Interviewer: How does an antibody grip a surface that mixes exposed hydrophobic side chains with a cluster of positive charges? That is the problem at this site on Hfq, an RNA chaperone from an Acidobacteriota bacterium.

The target sequence: MSDEQDLQNAYLNRLRREGQRVAVWLVSGKRLVGRVKGHDRFTVLLDLGGSEQLIFKHAMAAISPYREREAPSASV

The starting Fv: VH: DVQLKQSGPGLVQPSQSLSITCTVSGFSLLISGIHWVRQSPGKGLEWLGVITMFGTTVYNAAFISRLTISKDNSKSQVFFKMNSLQANDTGIYYCGRSKEYMEIAYWGQGTSVTVSS VL: DIQMTQTTSSLSASLGDRVTISCRASQDIDDFLNWYQQKPDGTVKLLIYYASYLQSGVPSRFSGSGSGTDYSLTISNLEQEDIATYFCQQTDEFPFTFGGGTKLEIK

Structure prediction before any mutation:
Amino acid sequence: MSDEQDLQNAYLNRLRREGQRVAVWLVSGKRLVGRVKGHDRFTVLLDLGGSEQLIFKHAMAAISPYREREAPSASV
Amino acid sequence: DVQLKQSGPGLVQPSQSLSITCTVSGFSLLISGIHWVRQSPGKGLEWLGVITMFGTTVYNAAFISRLTISKDNSKSQVFFKMNSLQANDTGIYYCGRSKEYMEIAYWGQGTSVTVSS
Amino acid sequence: DIQMTQTTSSLSASLGDRVTISCRASQDIDDFLNWYQQKPDGTVKLLIYYASYLQSGVPSRFSGSGSGTDYSLTISNLEQEDIATYFCQQTDEFPFTFGGGTKLEIK
């Protein structure tokens, strides 16, 4: 299978390689925060910090990098 | 440069369907979702739904019975269709690019829709 | 649905002023709060995302703050081009609801 120009696959691979946390909104309304451990044509494997969850792509509403909010400075 | 250009009819007869095409450039629909939002005098800004990078849709429950969002990744187009329009559906309809916190980072120019009586 | 409340619907200020626009959520939204500017011609742009991050290309006189249920947009050194309506939006849970807007006018 020639998937070298598959932007979606490349995006998910970058998320996995970089190891940063991602936010995943499920179509059920639940939001998960974890790290991408792997993916294939139909699924994404998330590490939730002590457990893993295999999620079908059709059940995902969105997947994006997740940033921790920086603590407010003592400017008050 | 990221752009979202909207086309579609501005004047719609009651009970007819509204169709808007959002054509995107500067990014791929394979890695970004597209939100739809409308603005009306009676309800202000309302989030209507999103189509994901995977082609899955999530709709606002208030519109789910008459709203269909679809896309063609190869044409960089997202299609918005809403049925059974009434006068209170008059407003401005926007598409927008979803980014990492589901914020609408870039907005289309808007499609002004009038449902004539 | 999460209710987003902007208690001030209209605000009048002078050029050079510092103004603050408030937004309250009906439940904790974990900083998933965005601010948008809509100009009189209907064009909309993102100003602030994830409560306090400045969108690229937005002047640094705009800033966001808050947490939990209470959030604010601050505009320092108000300029003529800041005449607009400002909306908050939560993206913590579907549907992603907006506040009612705050129209900013220059005295």

Designer: The site spans a helix bearing Gln8 and Tyr11, strands bearing Trp25 and Arg31, and a loop bearing Arg67 and Arg69. All structures and outcomes here are computed, not measured. Numbering is sequential along each chain, and antibody residues carry VH or VL, while unprefixed ones are the target's. Each mutant is compared with the baseline, the best design so far.

Interviewer: Is VL D92W an upgrade?

Designer: More of a sidegrade, as predicted. In CDR-L3, VL Asp92 forms a salt bridge with Arg31. Tryptophan instead lies against that arginine and makes a backbone hydrogen bond to it, apparently an even trade.

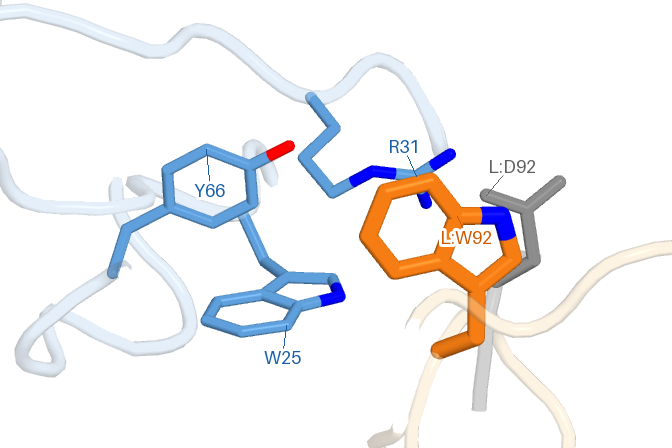
VL D92W beside Trp25, Arg31 and Tyr66, with the old side chain gray, the new one orange and target residues blue. Only one of the repeated predictions is pictured each time, with dashes for its possible hydrogen bonds; only those that persist from model to model count as bonds in the text.

Interviewer: Does VH T52L/VL Y49E reduce affinity?

Designer: Yes, it reduces predicted affinity. Leucine keeps threonine's contact with Ala61, and the framework glutamate turns a hydrogen bond to Arg67 into a salt bridge. But in CDR-H2, VH Phe54 loses Met60 and VH Thr56 loses its bond to the His58 backbone. Leucine may crowd that loop, though either substitution could be responsible.

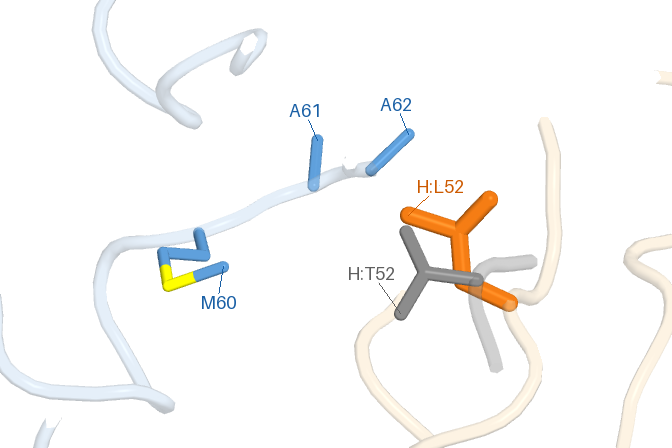
VH T52L near Met60, Ala61 and Ala62.

Interviewer: VL Y50F: good idea or bad idea for binding?

Designer: Neither, really; predicted binding holds steady. The CDR-L2 tyrosine rests on Arg69, while phenylalanine only grazes Arg67 and Arg69. The hydroxyl seems dispensable in this baseline.

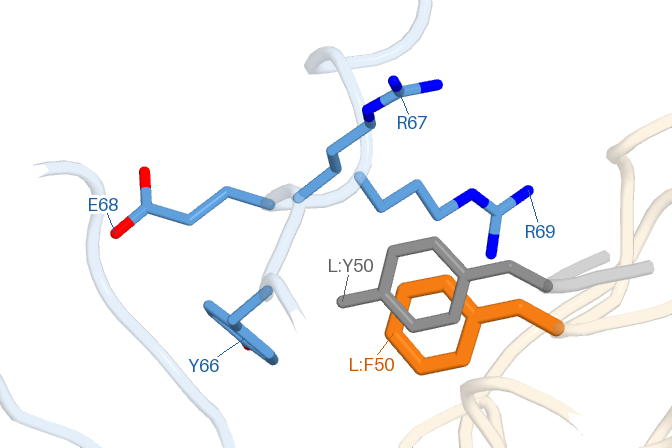
VL Y50F beside the target's Tyr66 to Arg69.

Interviewer: Might VH Y101F bind more poorly?

Designer: No, similar binding is expected. Removing this CDR-H3 hydroxyl costs a hydrogen bond to the Arg67 backbone and leaves the ring skimming Trp25 and Arg67. A new backbone bond between VL Asp92 and Arg31 may compensate.

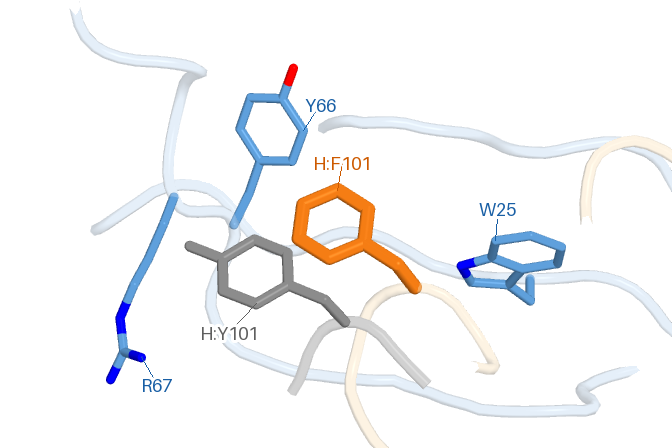
VH Y101F with Trp25, Tyr66 and Arg67.

Interviewer: How does VL D92N fare against the baseline?

Designer: About equally, by prediction. The neutral amide replaces the Arg31 salt bridge with a hydrogen bond, which seems sufficient here.

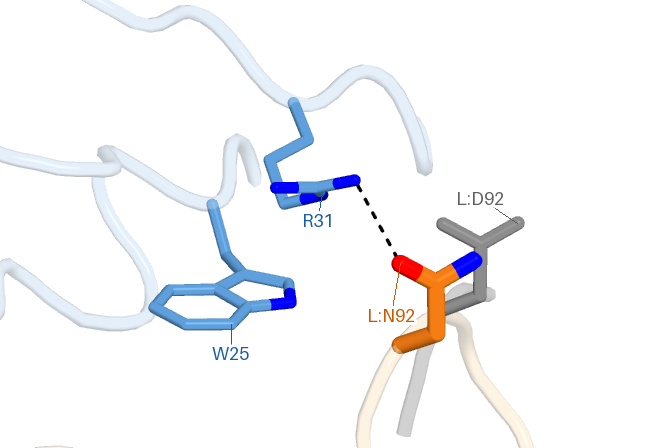
VL D92N with Trp25 and Arg31.

Interviewer: Rate VL F94L as positive, negative or null for affinity.

Designer: Positive, by prediction, so it enters the baseline. Both side chains pack on Gly29, but with leucine the two backbones also form a hydrogen bond. The smaller residue plausibly lets CDR-L3 settle against the strand. VH Tyr101 and VL Tyr50 also gain contact with Tyr66, although hydrogen bonds to His58 and Arg67 are lost elsewhere.

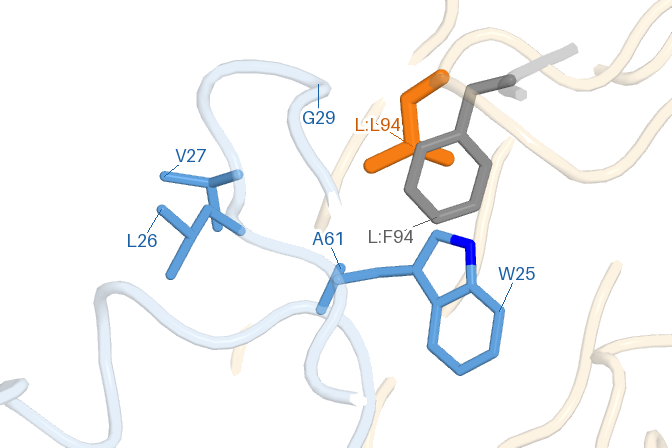
VL F94L among Trp25, Leu26, Val27, Gly29 and Ala61.

Interviewer: Is VH L30T/I31F an upgrade?

Designer: No, a large predicted downgrade. These CDR-H1 residues face the helix. Threonine keeps the backbone bond to Gln8 but gives up Leu7, while phenylalanine covers Leu7 and Tyr11. Meanwhile VH Met53 loses Tyr11 and VH Phe54 loses Leu12. The ring may displace its neighbors, but the substitutions cannot be judged separately.

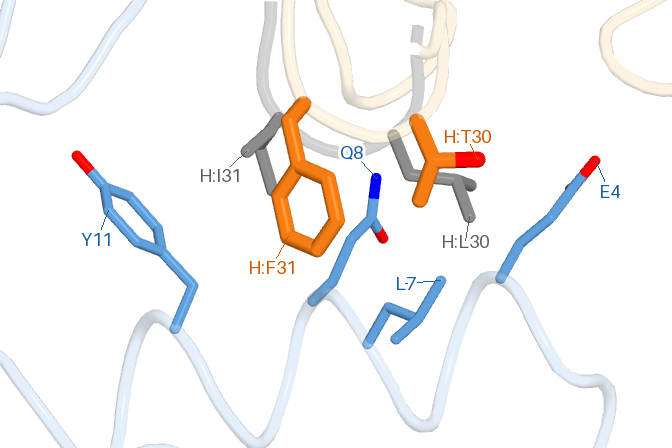
VH L30T/I31F against Glu4, Leu7, Gln8 and Tyr11.

Interviewer: Does VL D31G/Y53R reduce affinity?

Designer: No, predicted affinity stays about where it is. Glycine removes a CDR-L1 salt bridge to Arg69. In CDR-L2, arginine replaces a loosely touching tyrosine and brings positive charge near Arg67. Both look costly, so the contacts do not explain the tie.

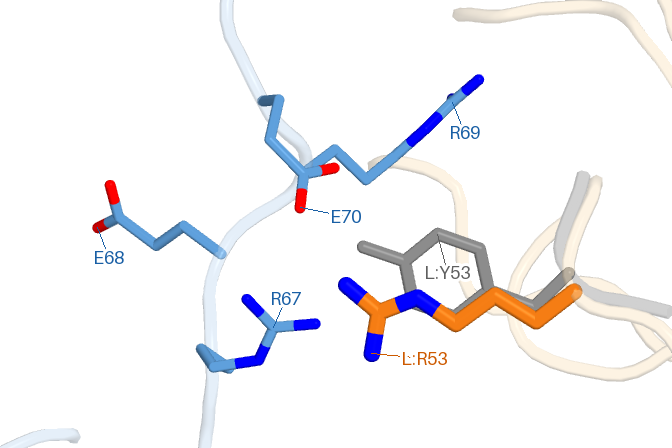
VL Y53R near Arg67, Glu68, Arg69 and Glu70.

Interviewer: VL D92N again, now alongside VL Leu94: good idea or bad?

Designer: Bad idea; predicted binding drops. This time asparagine makes no hydrogen bond to replace the Arg31 salt bridge, and only brushes Trp25, Gly29 and Arg31. Losing the charge seems tolerable only if another interaction takes over.

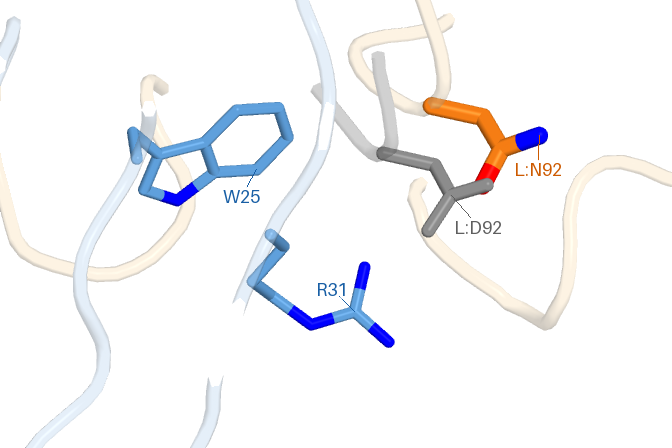
VL D92N shown with Trp25 and Arg31.

Interviewer: Might VL Y53R alone bind more poorly?

Designer: No, it is predicted to bind better, and it joins the baseline. Where tyrosine hardly engages the loop, arginine hydrogen-bonds to the backbone of Arg67 and Glu68, and VL Tyr50 gains packing on Tyr66 and Glu68. That apparently outweighs the like charge nearby. With VL Asp31 retained here, the earlier tie suggests that glycine cancels the benefit.

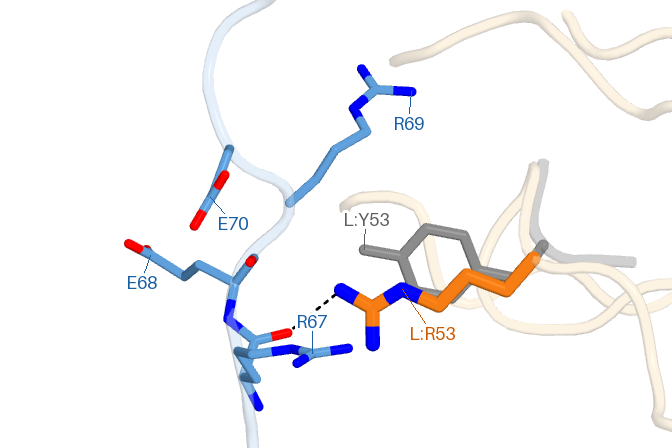
VL Y53R alongside the target's Arg67 to Glu70.

Interviewer: How does VH Y101R fare?

Designer: Far worse, by prediction. Tyrosine packs on Tyr66 and bonds to the Arg67 backbone; arginine does neither and lies on Trp25. Since phenylalanine is tolerated earlier, the likely trouble is swapping an aromatic ring for positive charge beside a basic loop.

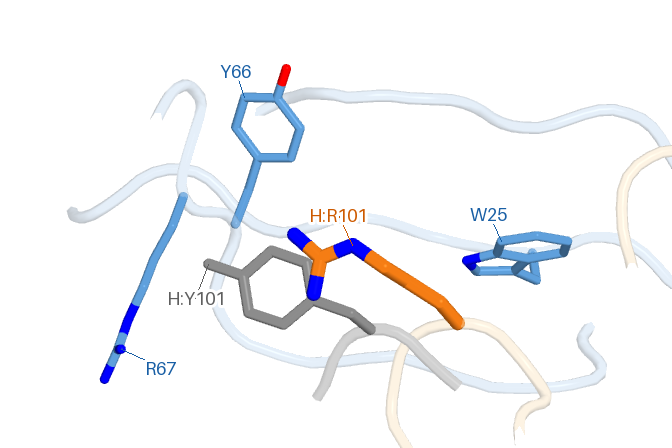
VH Y101R with Trp25, Tyr66 and Arg67.

Interviewer: Rate VL F32L for affinity.

Designer: Null, most likely, in the prediction. Leucine loses phenylalanine's contact with Tyr66 but still covers Trp25 and Arg31, so an aliphatic side chain seems adequate at this CDR-L1 position.

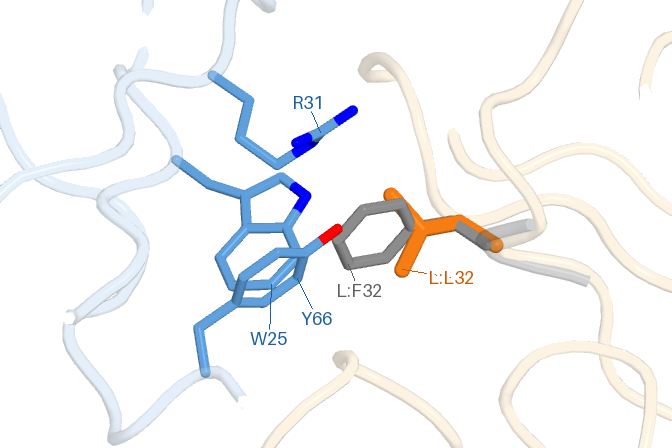
VL F32L against Trp25, Arg31 and Tyr66.

Interviewer: Is VH F54I/VL E93T an upgrade?

Designer: No, a severe predicted downgrade. In the baseline, VH Phe54 nestles among Gln8, Lys57, Met60 and Ile63, and VL Glu93 pairs with Lys30. The mutant has no reliable modelled placement, so its contacts are unknown. Losing the ring, the salt bridge or both could be the cause.

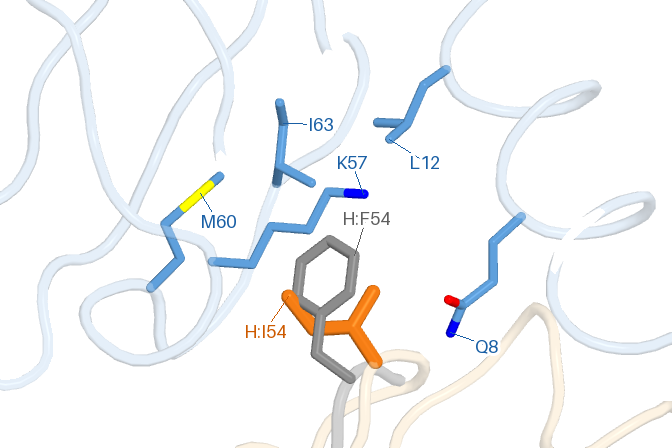
VH F54I, laid onto the earlier design's pose, among Gln8, Leu12, Lys57, Met60 and Ile63.

Interviewer: Does VL D31S reduce affinity?

Designer: Yes, the prediction is weaker binding. Aspartate's salt bridge to Arg69 disappears, and serine finds no lasting contact. As the glycine mutant also suggests, this position seems to need its acid.

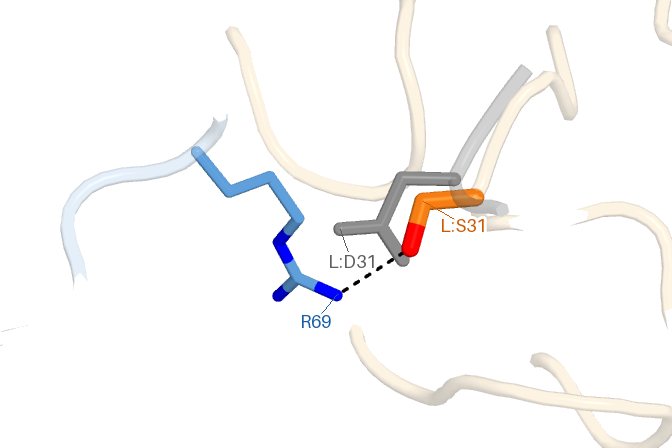
VL D31S near Arg69.

Interviewer: VH L30A/T52S: good idea or bad?

Designer: Good idea; predicted affinity rises sharply, and both enter the baseline. Alanine drops Leu7 but keeps Glu4 and the backbone bond to Gln8. Serine keeps Ala61 and adds a hydrogen bond to the Met60 backbone. VH Phe54 regains Leu12, and VH Thr56 engages Met60 and the Lys57 backbone. Smaller side chains may let CDR-H2 sit deeper, though neither substitution can claim the credit alone.

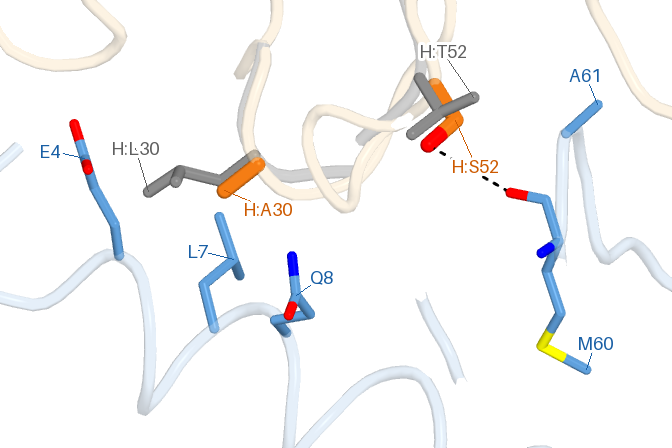
VH L30A/T52S with Glu4, Leu7, Gln8, Met60 and Ala61.

Interviewer: Might VL F96D bind more poorly?

Designer: No, binding is expected to be similar. This CDR-L3 phenylalanine packs on Trp25, whereas aspartate makes no consistent contact. Other residues covering Trp25 may make the ring redundant.

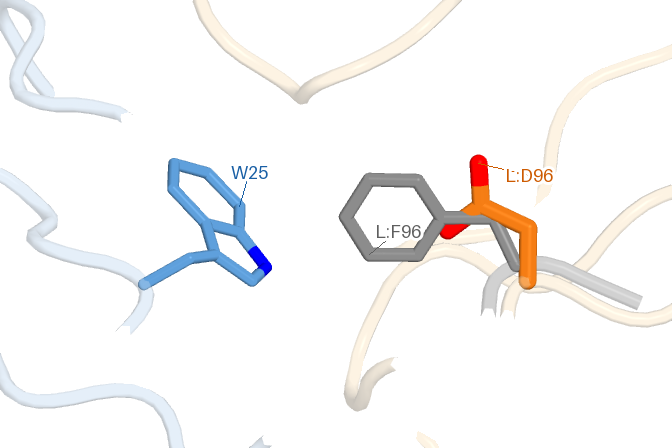
VL F96D near Trp25.

Interviewer: How does VH M53F fare?

Designer: Worse, by prediction. Phenylalanine keeps methionine's contacts with Gln8 and Tyr11 and adds Ile63, but VH Ile31 loses Tyr11 and VH Phe54 loses Gln8. A rigid ring may disturb neighbors that flexible methionine accommodates.

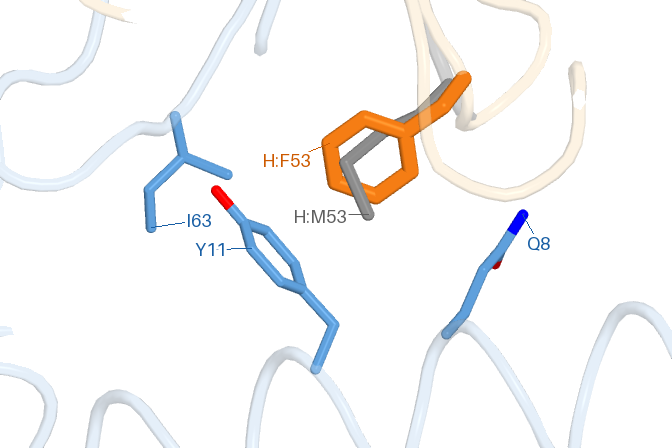
VH M53F among Gln8, Tyr11 and Ile63.

Interviewer: Rate VH I31L/VL D92S for affinity.

Designer: Null is the prediction. Leucine keeps Leu7 and Tyr11 and adds Gln8. Serine gives up the Arg31 salt bridge and a backbone bond to Trp25, but hydrogen-bonds to Arg31. Both look like fair exchanges, though opposing effects could be hidden.

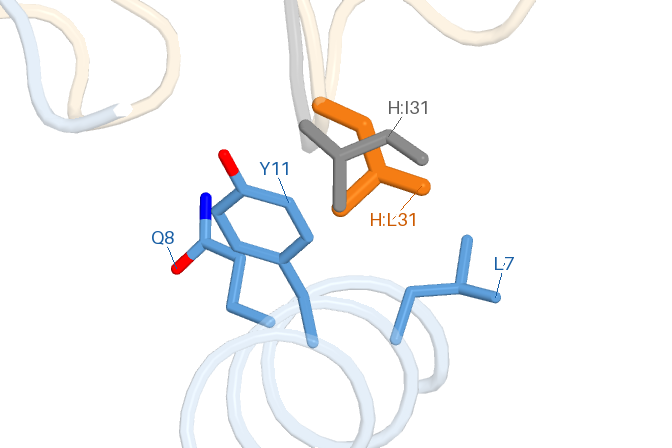
VH I31L against Leu7, Gln8 and Tyr11.

Interviewer: Which design comes out best?

Designer: The one carrying VH L30A/T52S and VL Y53R/F94L. It is predicted to bind far better than the start, with a confidently modelled interface.

Its sequence: VH: DVQLKQSGPGLVQPSQSLSITCTVSGFSLAISGIHWVRQSPGKGLEWLGVISMFGTTVYNAAFISRLTISKDNSKSQVFFKMNSLQANDTGIYYCGRSKEYMEIAYWGQGTSVTVSS VL: DIQMTQTTSSLSASLGDRVTISCRASQDIDDFLNWYQQKPDGTVKLLIYYASRLQSGVPSRFSGSGSGTDYSLTISNLEQEDIATYFCQQTDELPFTFGGGTKLEIK

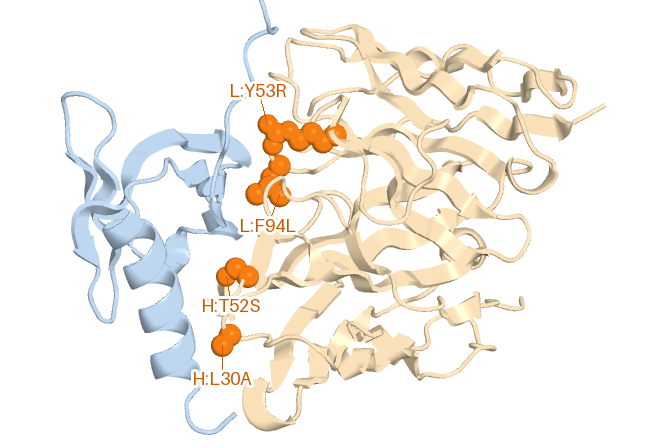
The final complex, with the target pale blue, the binder pale orange and side chains that differ from the start as orange spheres.

Interviewer: What does this target want from a binder?

Designer: On the helical side, the predictions favor small residues at VH 30 and 52 together, an aliphatic residue at VH 31 and methionine at VH 53. They surround VH Phe54, which reaches into the hydrophobic patch of Leu12, Met60 and Ile63. Along the strands, the predictions favor VL Leu94 against Gly29, a hydrophobic VL 32 over Trp25, and a VL 92 that stays engaged with Arg31, most dependably aspartate. The basic loop favors an aromatic at VH 101, an acid at VL 31 for Arg69, and VL Arg53 reaching its backbone.

The predictions discourage extra bulk in CDR-H1 and CDR-H2, arginine at VH 101, removing the acid at VL 31, and replacing VH Phe54 and VL Glu93 together.